# Reading a nanobody interface, design by design

The starting design is a 113-residue nanobody that sets all three CDR loops and part of its framework against a largely helical patch of its target, a DUF1488 family protein from Pigmentiphaga litoralis. Every structure and binding outcome here is computed, and none has been measured.

Target: MTFDVTARPDAEGVSFRMHFPDGPGDARVTALVLKEYFGASGSPDTLLEAYRANFRAIHAVAQQKALRGGQAGVTVETGDLKEWEIKGAAGVD

Starting nanobody: QVQLQESGGGLVQAGGSLRLSCAASGNTSSIRYTGWYRQAPGKEREFVAAIFSDGDIYYADSVKGRFTISRDNAKNTVYLQMNSLKPEDTAVYYCASNFQKYWGQGTQVTVSS

The predicted pose of the binder on its target:
């Protein structure tokens, strides 16, 4: 994935670039999401590993959030994961 | 692996009540989410209610005030108490868990006028 090389971890999460319908854009996923949903233990290296192992799900959630509020600067938070769980069933074939 | 089984459906008069159950078995400690969905003939499946492991609860607007979701962790069972039922509530009701990876077989609810 070409955007995997853009991912930057810090203590608070992982910043990355991804494809949105209107073109590439910036996004971020919080450390809390990576720890609670994707198994990270907390250091930046483990956050990055969790992001890389799960980027399809993280990108899908970021895409859904961008559709509601605009594209740039999307941050994926635990509330977004809950919403995706609810709406995914409604839209999944 | 998680298995879900719905029960409690049936025929009821408009204005009546039913309680649906979603019993979970298998790796139940991994469940973060249980949601109720329904599908009437010729319509798309729609969200009804959900409960998350941290206690957050959500309802579709069409059922707020009439339906109540609850959980009994000792029995690994989520309940949907349906009060003030209307003919438009007639549907097959399904429970689902964890990004809707796990689904029950469905239980029919029929509300007669």
């Amino acid at each position: 994935m070409t955007f995997d090389v853009t991912a930057r971890p810090d203590a608070e999460g992982v910043s990355f670039r991804m494809h949105f319908p209107d073109g590439p854009g910036d996004a971020r996923v919080t450390a809390l999401v990576l720890k609670e949903y994707f198994g990270a233990s907390g250091s930046p290296d483990t956050l990055l590993e969790a992001y890389r192992a799960n980027f399809r799900a993280i990108h899908a959630v970021a895409q859904q959030k961008a559709l509601r509020g605009g594209q740039a600067g999307v941050t994926v938070e635990t509330g977004d994961l809950k919403e995706w769980e609810i709406k995914g069933a409604a839209g999944v074939d | 692996q998680v298995q879900l089984q719905e029960s409690g459906g049936g025929l009821v008069q408009a204005g009546g009540s039913l309680r649906l159950s979603c019993a979970a078995s298998g790796n139940t400690s991994s469940i973060r989410y249980t949601g109720w969905y329904r599908q009437a003939p010729g319509k798309e499946r729609e969200f009804v209610a959900a409960i998350f492991s941290d206690g957050d609860i959500y309802y579709a607007d069409s059922v707020k005030g009439r339906f109540t979701i609850s959980r009994d962790n000792a029995k690994n069972t989520v309940y949907l108490q349906m009060n003030s039922l209307k003919p438009e509530d007639t549907a097959v009701y399904y429970c689902a868990s964890n990004f809707q990876k796990y689904w029950g077989q469905g239980t029919q609810v029929t509300v007669s006028s």

Numbering runs sequentially along each chain, without an antibody scheme. Binder Y33, F47, F52 and Y58 gather around target I86, whose backbone hydrogen-bonds to binder Y37. Binder D54 and D56 form salt bridges with target K82, while binder F99 and Q100 engage target E85. The target has its own Y37, which lies against binder R32.

## 1. Y33D/D56R/F99S

Would Y33D/D56R/F99S bind more weakly or more strongly than the start, our first baseline?

Prediction: More weakly. The substitutions remove two rings touching target E85 and put a positive charge where an aspartate pairs with target K82. No reliable pose emerges, and any of the three could be responsible.

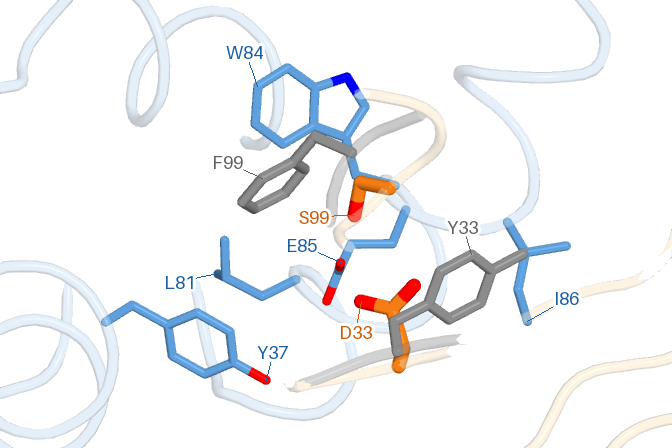
F99S and Y33D overlaid on the earlier pose, with old side chains gray, new ones orange and target Y37, L81, W84, E85 and I86 blue. Here and below, any dashes link polar atoms that lie close in one sampled model; the discussion ignores those that don't recur across predictions.

## 2. Y102R

Would leaving Y102R off our panel mean missing a better binder?

Prediction: Yes, it binds better and becomes the baseline. Neither side chain at this CDR3 position keeps a target contact, so the effect seems indirect. The pose shifts: binder R32 gains a salt bridge with target E85, and binder Y37 and Y58 reach target A90 and K82, while binder F52 and F99 lose some packing.

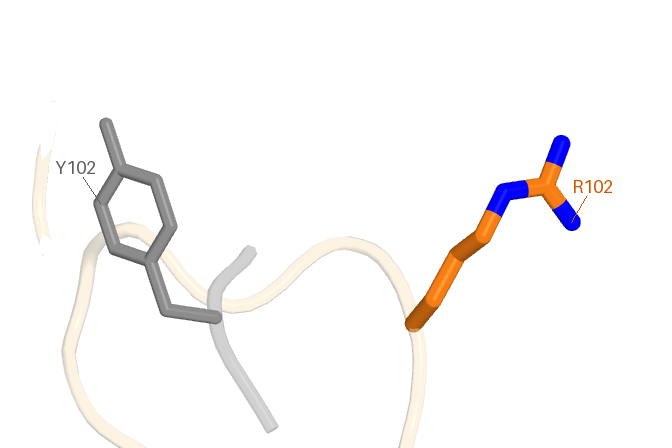
Y102R, with the old binder overlaid on the new pose and no target residue near enough to draw.

## 3. A50G/F52Y/N98D

Does A50G/F52Y/N98D make the binder stick better?

Prediction: No, binding worsens. In the baseline, A50 and F52 rest against target I86, and N98 grazes target E85. Lost packing, an added hydroxyl or an acid near E85 could each hurt, but the new pose is uncertain.

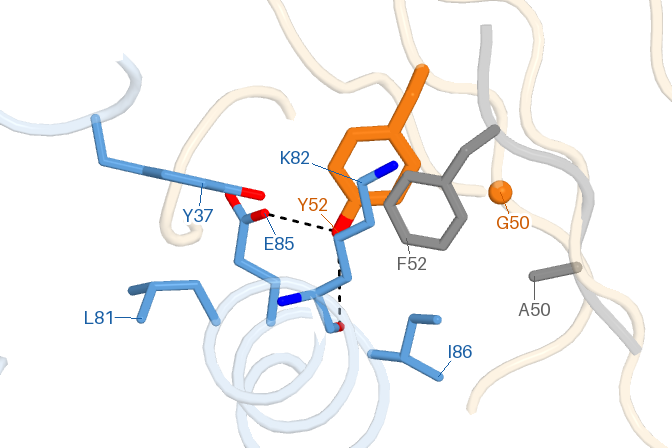
F52Y and A50G with target Y37, L81, K82, E85 and I86.

## 4. R32N/Y33K/F52D

Should we prioritize R32N/Y33K/F52D?

Prediction: No, binding falls sharply. CDR1 gives up its salt bridge and aromatic packing with target E85, and CDR2 loses a ring against target K82 and I86. Together these losses may explain why no dependable pose remains.

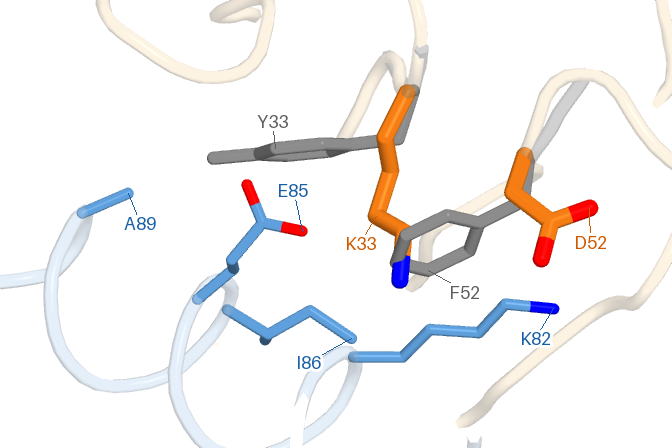
Y33K and F52D on the earlier pose, with target K82, E85, I86 and A89.

## 5. Y33R/A50G/D54E

Would Y33R/A50G/D54E tighten or loosen the grip?

Prediction: Loosen it greatly. The design replaces the ring on target E85, removes a methyl touching target I86 and lengthens an acid paired with target K82. Its placement is unresolved, and the three effects cannot be separated here.

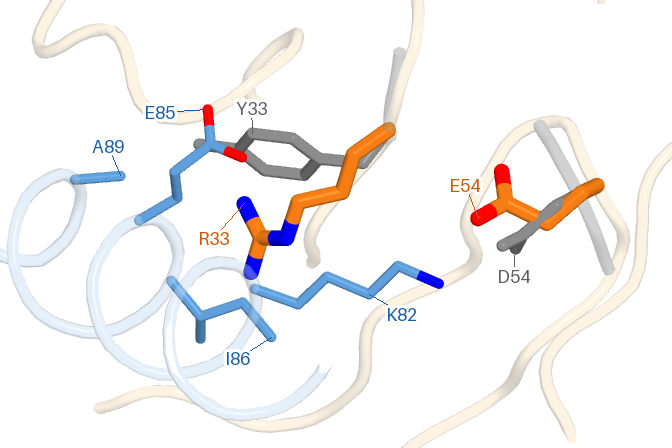
Y33R and D54E on the earlier pose, with target K82, E85, I86 and A89.

## 6. D54N

Is D54N a weaker or stronger binder than the baseline?

Prediction: Weaker, most likely. Asparagine keeps aspartate's size but lacks the charge for a salt bridge with target K82. In this background nothing appears to compensate, though no pose is firm enough to check.

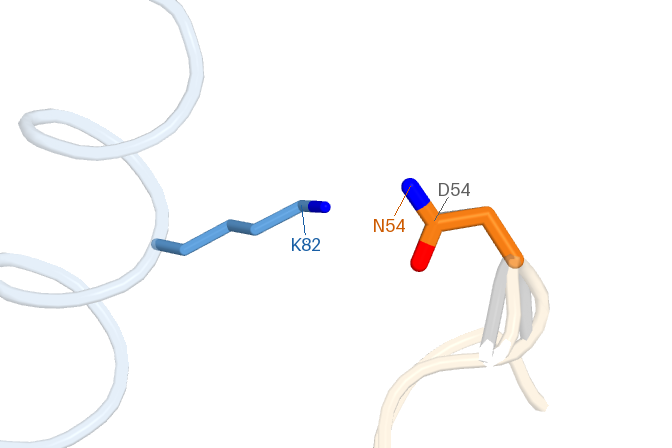
D54N on the earlier pose, with target K82.

## 7. D56Y

If we skip D56Y, do we pass over a better binder?

Prediction: No, it binds about the same, so D56 stays. The salt bridge with target K82 becomes ring packing on that lysine, and binder R45 gains a salt bridge with target D93. The gains plausibly offset the loss.

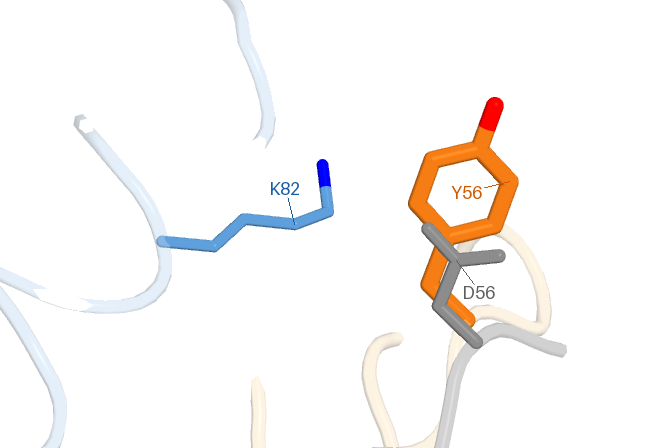
D56Y with target K82.

## 8. F52G

Does F52G help the binder hold on?

Prediction: No, binding declines. Glycine has no side chain to replace the ring against target K82 and I86, and it may also make CDR2 floppier. The binder finds no convincing pose.

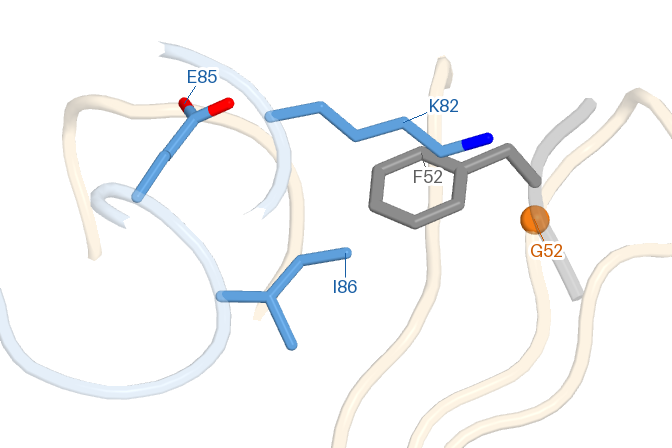
F52G with target K82, E85 and I86.

## 9. Y33R

Does Y33R alone deserve priority?

Prediction: No, binding drops steeply. Arginine might seem a natural partner for target E85, yet replacing the tyrosine packed there leaves no settled pose. This suggests that the ring's shape matters more than an opposite charge.

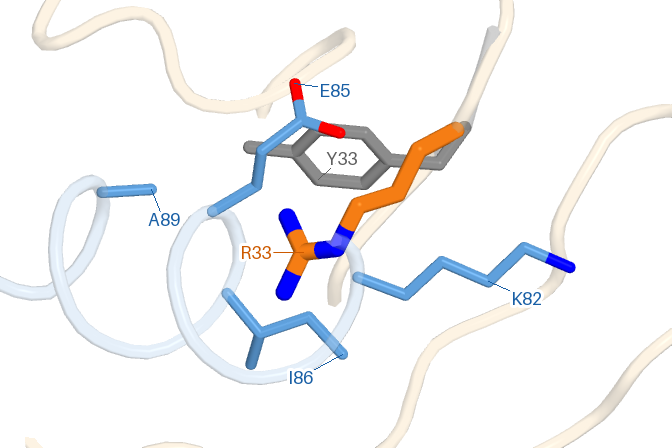
Y33R on the earlier pose, with target K82, E85, I86 and A89.

## 10. Y33F/Y58R/R102Y

Is the grip tighter or looser with Y33F/Y58R/R102Y?

Prediction: Probably neither, and the baseline stands. Binder F33 lies against target E85 and I86. Binder R58 forms a salt bridge with target E83 and still touches I86, but leaves K82. As the pose shifts, CDR3 gains contacts while the framework loses packing on target A89 and A90, perhaps an even trade.

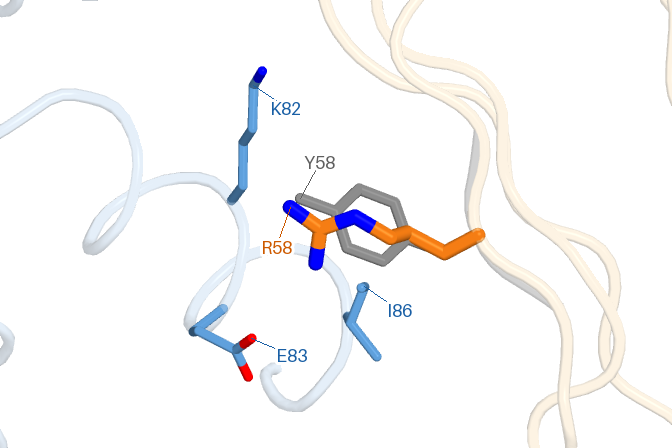
Y58R with target K82, E83 and I86, the old binder overlaid on the new pose.

## 11. Y33F/D54N/Y58E

Would Y33F/D54N/Y58E weaken or strengthen binding?

Prediction: Strengthen it, and all three substitutions carry forward. Binder F33 touches target E85 and A89, and binder E58 turns packing on target K82 into a salt bridge. Binder N54 leaves that lysine to hydrogen-bond with target E36 and Y37.

D54N alone was unfavorable, so context matters. Possibly E58 takes over the charge pairing and frees position 54 for new partners, though no design isolates this.

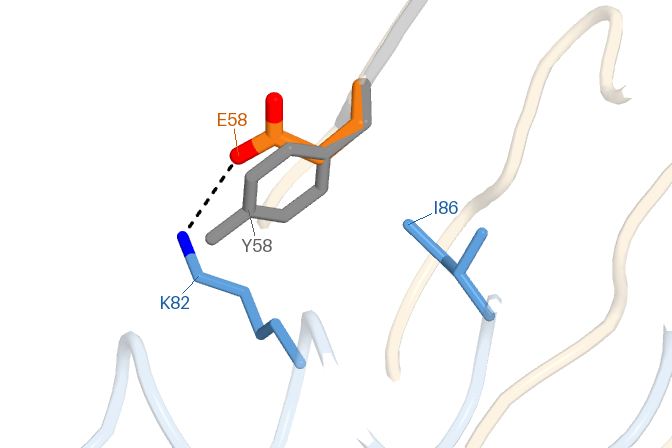
Y58E with target K82 and I86, the old binder overlaid on the new pose.

## 12. D56E

Would omitting D56E cost us a better binder?

Prediction: No, binding declines. Glutamate keeps the hydrogen bond to target Y37 and the salt bridge with target K82, but its longer side chain brings negative charge near target E36. Repulsion is the likely cost.

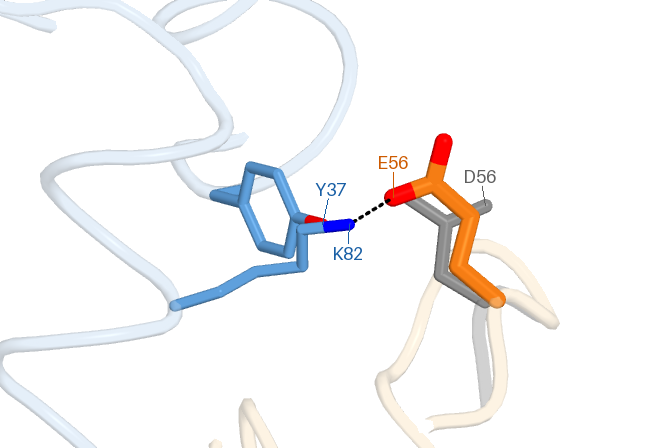
D56E with target Y37 and K82.

## 13. R32Y/F33L/D56A

Does R32Y/F33L/D56A improve the hold on the target?

Prediction: No, binding is far worse. The side chains forming salt bridges with target E85 and K82 from positions 32 and 56 are gone, as is the ring on target E85 and A89. No trustworthy pose results, and each loss may contribute.

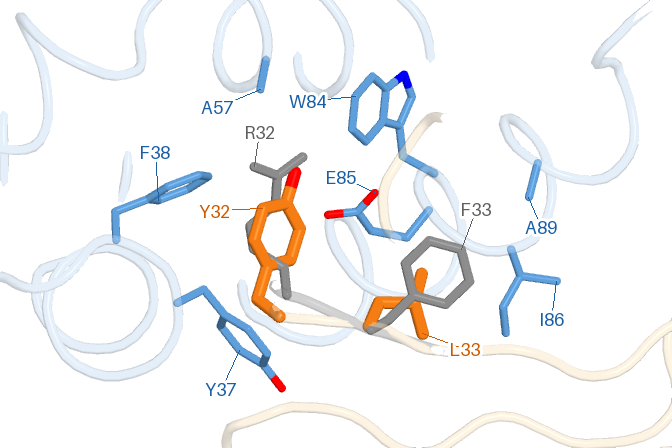
R32Y and F33L on the earlier pose, with target residues including Y37, F38, E85 and A89.

## 14. R32P

Should R32P be among the first binders we make?

Prediction: No, binding falls a long way. Arginine lies against target F38 and pairs with target E85. Proline offers neither its reach nor its charge and may distort CDR1, although the new pose is unclear.

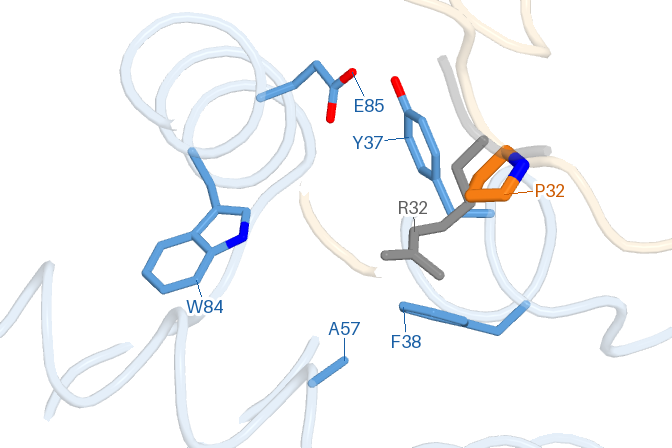
R32P with target Y37, F38, A57, W84 and E85.

## 15. S53I

Would S53I firm up or relax the grip?

Prediction: Firm it up, giving a new baseline. This CDR2 serine only brushes target E36 and Y37, whereas isoleucine packs against that tyrosine. A larger nonpolar side chain probably suits the aromatic surface.

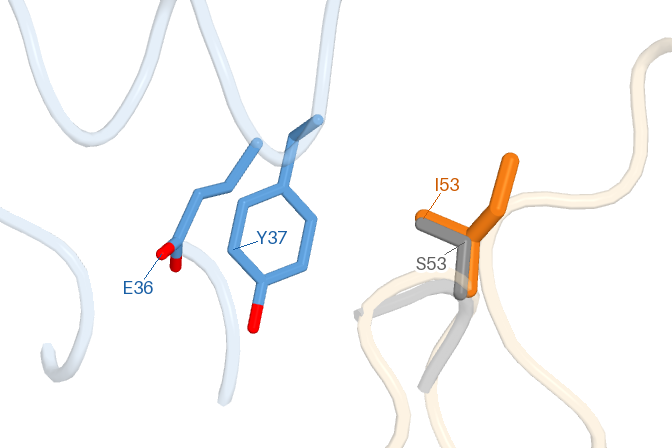
S53I with target E36 and Y37.

## 16. T34I/N98Q/Q100L

Does T34I/N98Q/Q100L bind more weakly or more strongly?

Prediction: More strongly, and it becomes the baseline. In CDR3, L100 reaches target V92, where glutamine has no lasting contact. Binder position 34 still lacks a stable contact, and 98 still only grazes target E85. The new hydrophobic contact is an appealing explanation, but the gain belongs to the trio.

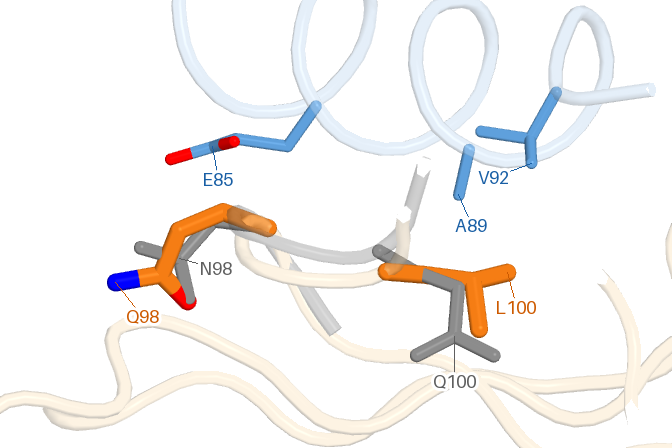
Q100L and N98Q with target E85, A89 and V92.

## 17. Q98L

Would we miss a better binder by setting Q98L aside?

Prediction: No, it binds far worse. Leucine turns a glancing contact into packing on target E85 and G88, but the pose shifts. Binder R32 loses its salt bridge with target E85, and binder Y37 loses its hydrogen bond to target I86 and its contact with A90. These losses seem to outweigh the added packing.

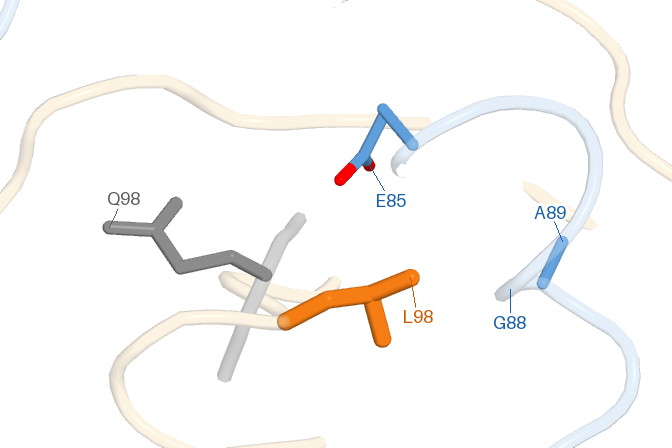
Q98L with target E85, G88 and A89.

## What does this target want?

The best overall is design 16, which carries Y33F/T34I/S53I/D54N/Y58E/N98Q/Q100L/Y102R. It is predicted to bind far better than the start, with a confidently modelled interface.

Final nanobody: QVQLQESGGGLVQAGGSLRLSCAASGNTSSIRFIGWYRQAPGKEREFVAAIFINGDIEYADSVKGRFTISRDNAKNTVYLQMNSLKPEDTAVYYCASQFLKRWGQGTQVTVSS

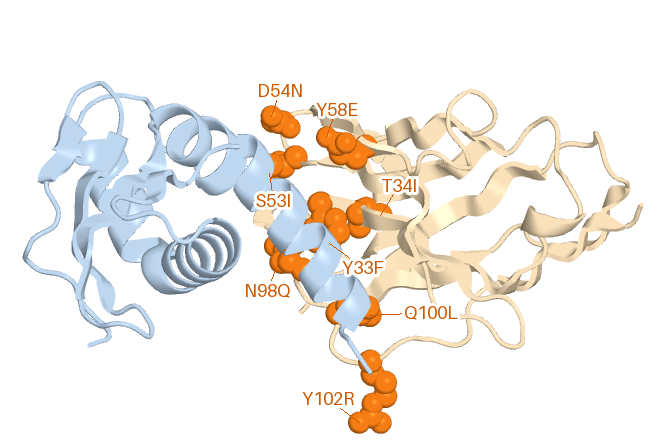
The final complex, with the target pale blue, the binder pale orange and side chains that differ from the start as orange spheres.

The predictions favor an aromatic core around target E85 and I86, supplied by binder positions 33, 47 and 52. Beside it, binder R32 pairs with target E85, and binder Y37 holds the backbone of target I86. Target K82 suits acidic partners, here binder D56 and E58, although tyrosine at 56 is tolerated in an earlier background. Binder N54 is favored alongside F33 and E58, but not alone.

At the edges, the predictions favor nonpolar side chains: binder I53 against target Y37 and, less certainly, binder L100 joining W103 on target V92. Binder R102 appears to help indirectly. They argue against a charge at binder position 33, removing the ring at 52, proline at 32, a longer acid at 56, and leucine at 98, where extra packing comes at the expense of established polar contacts.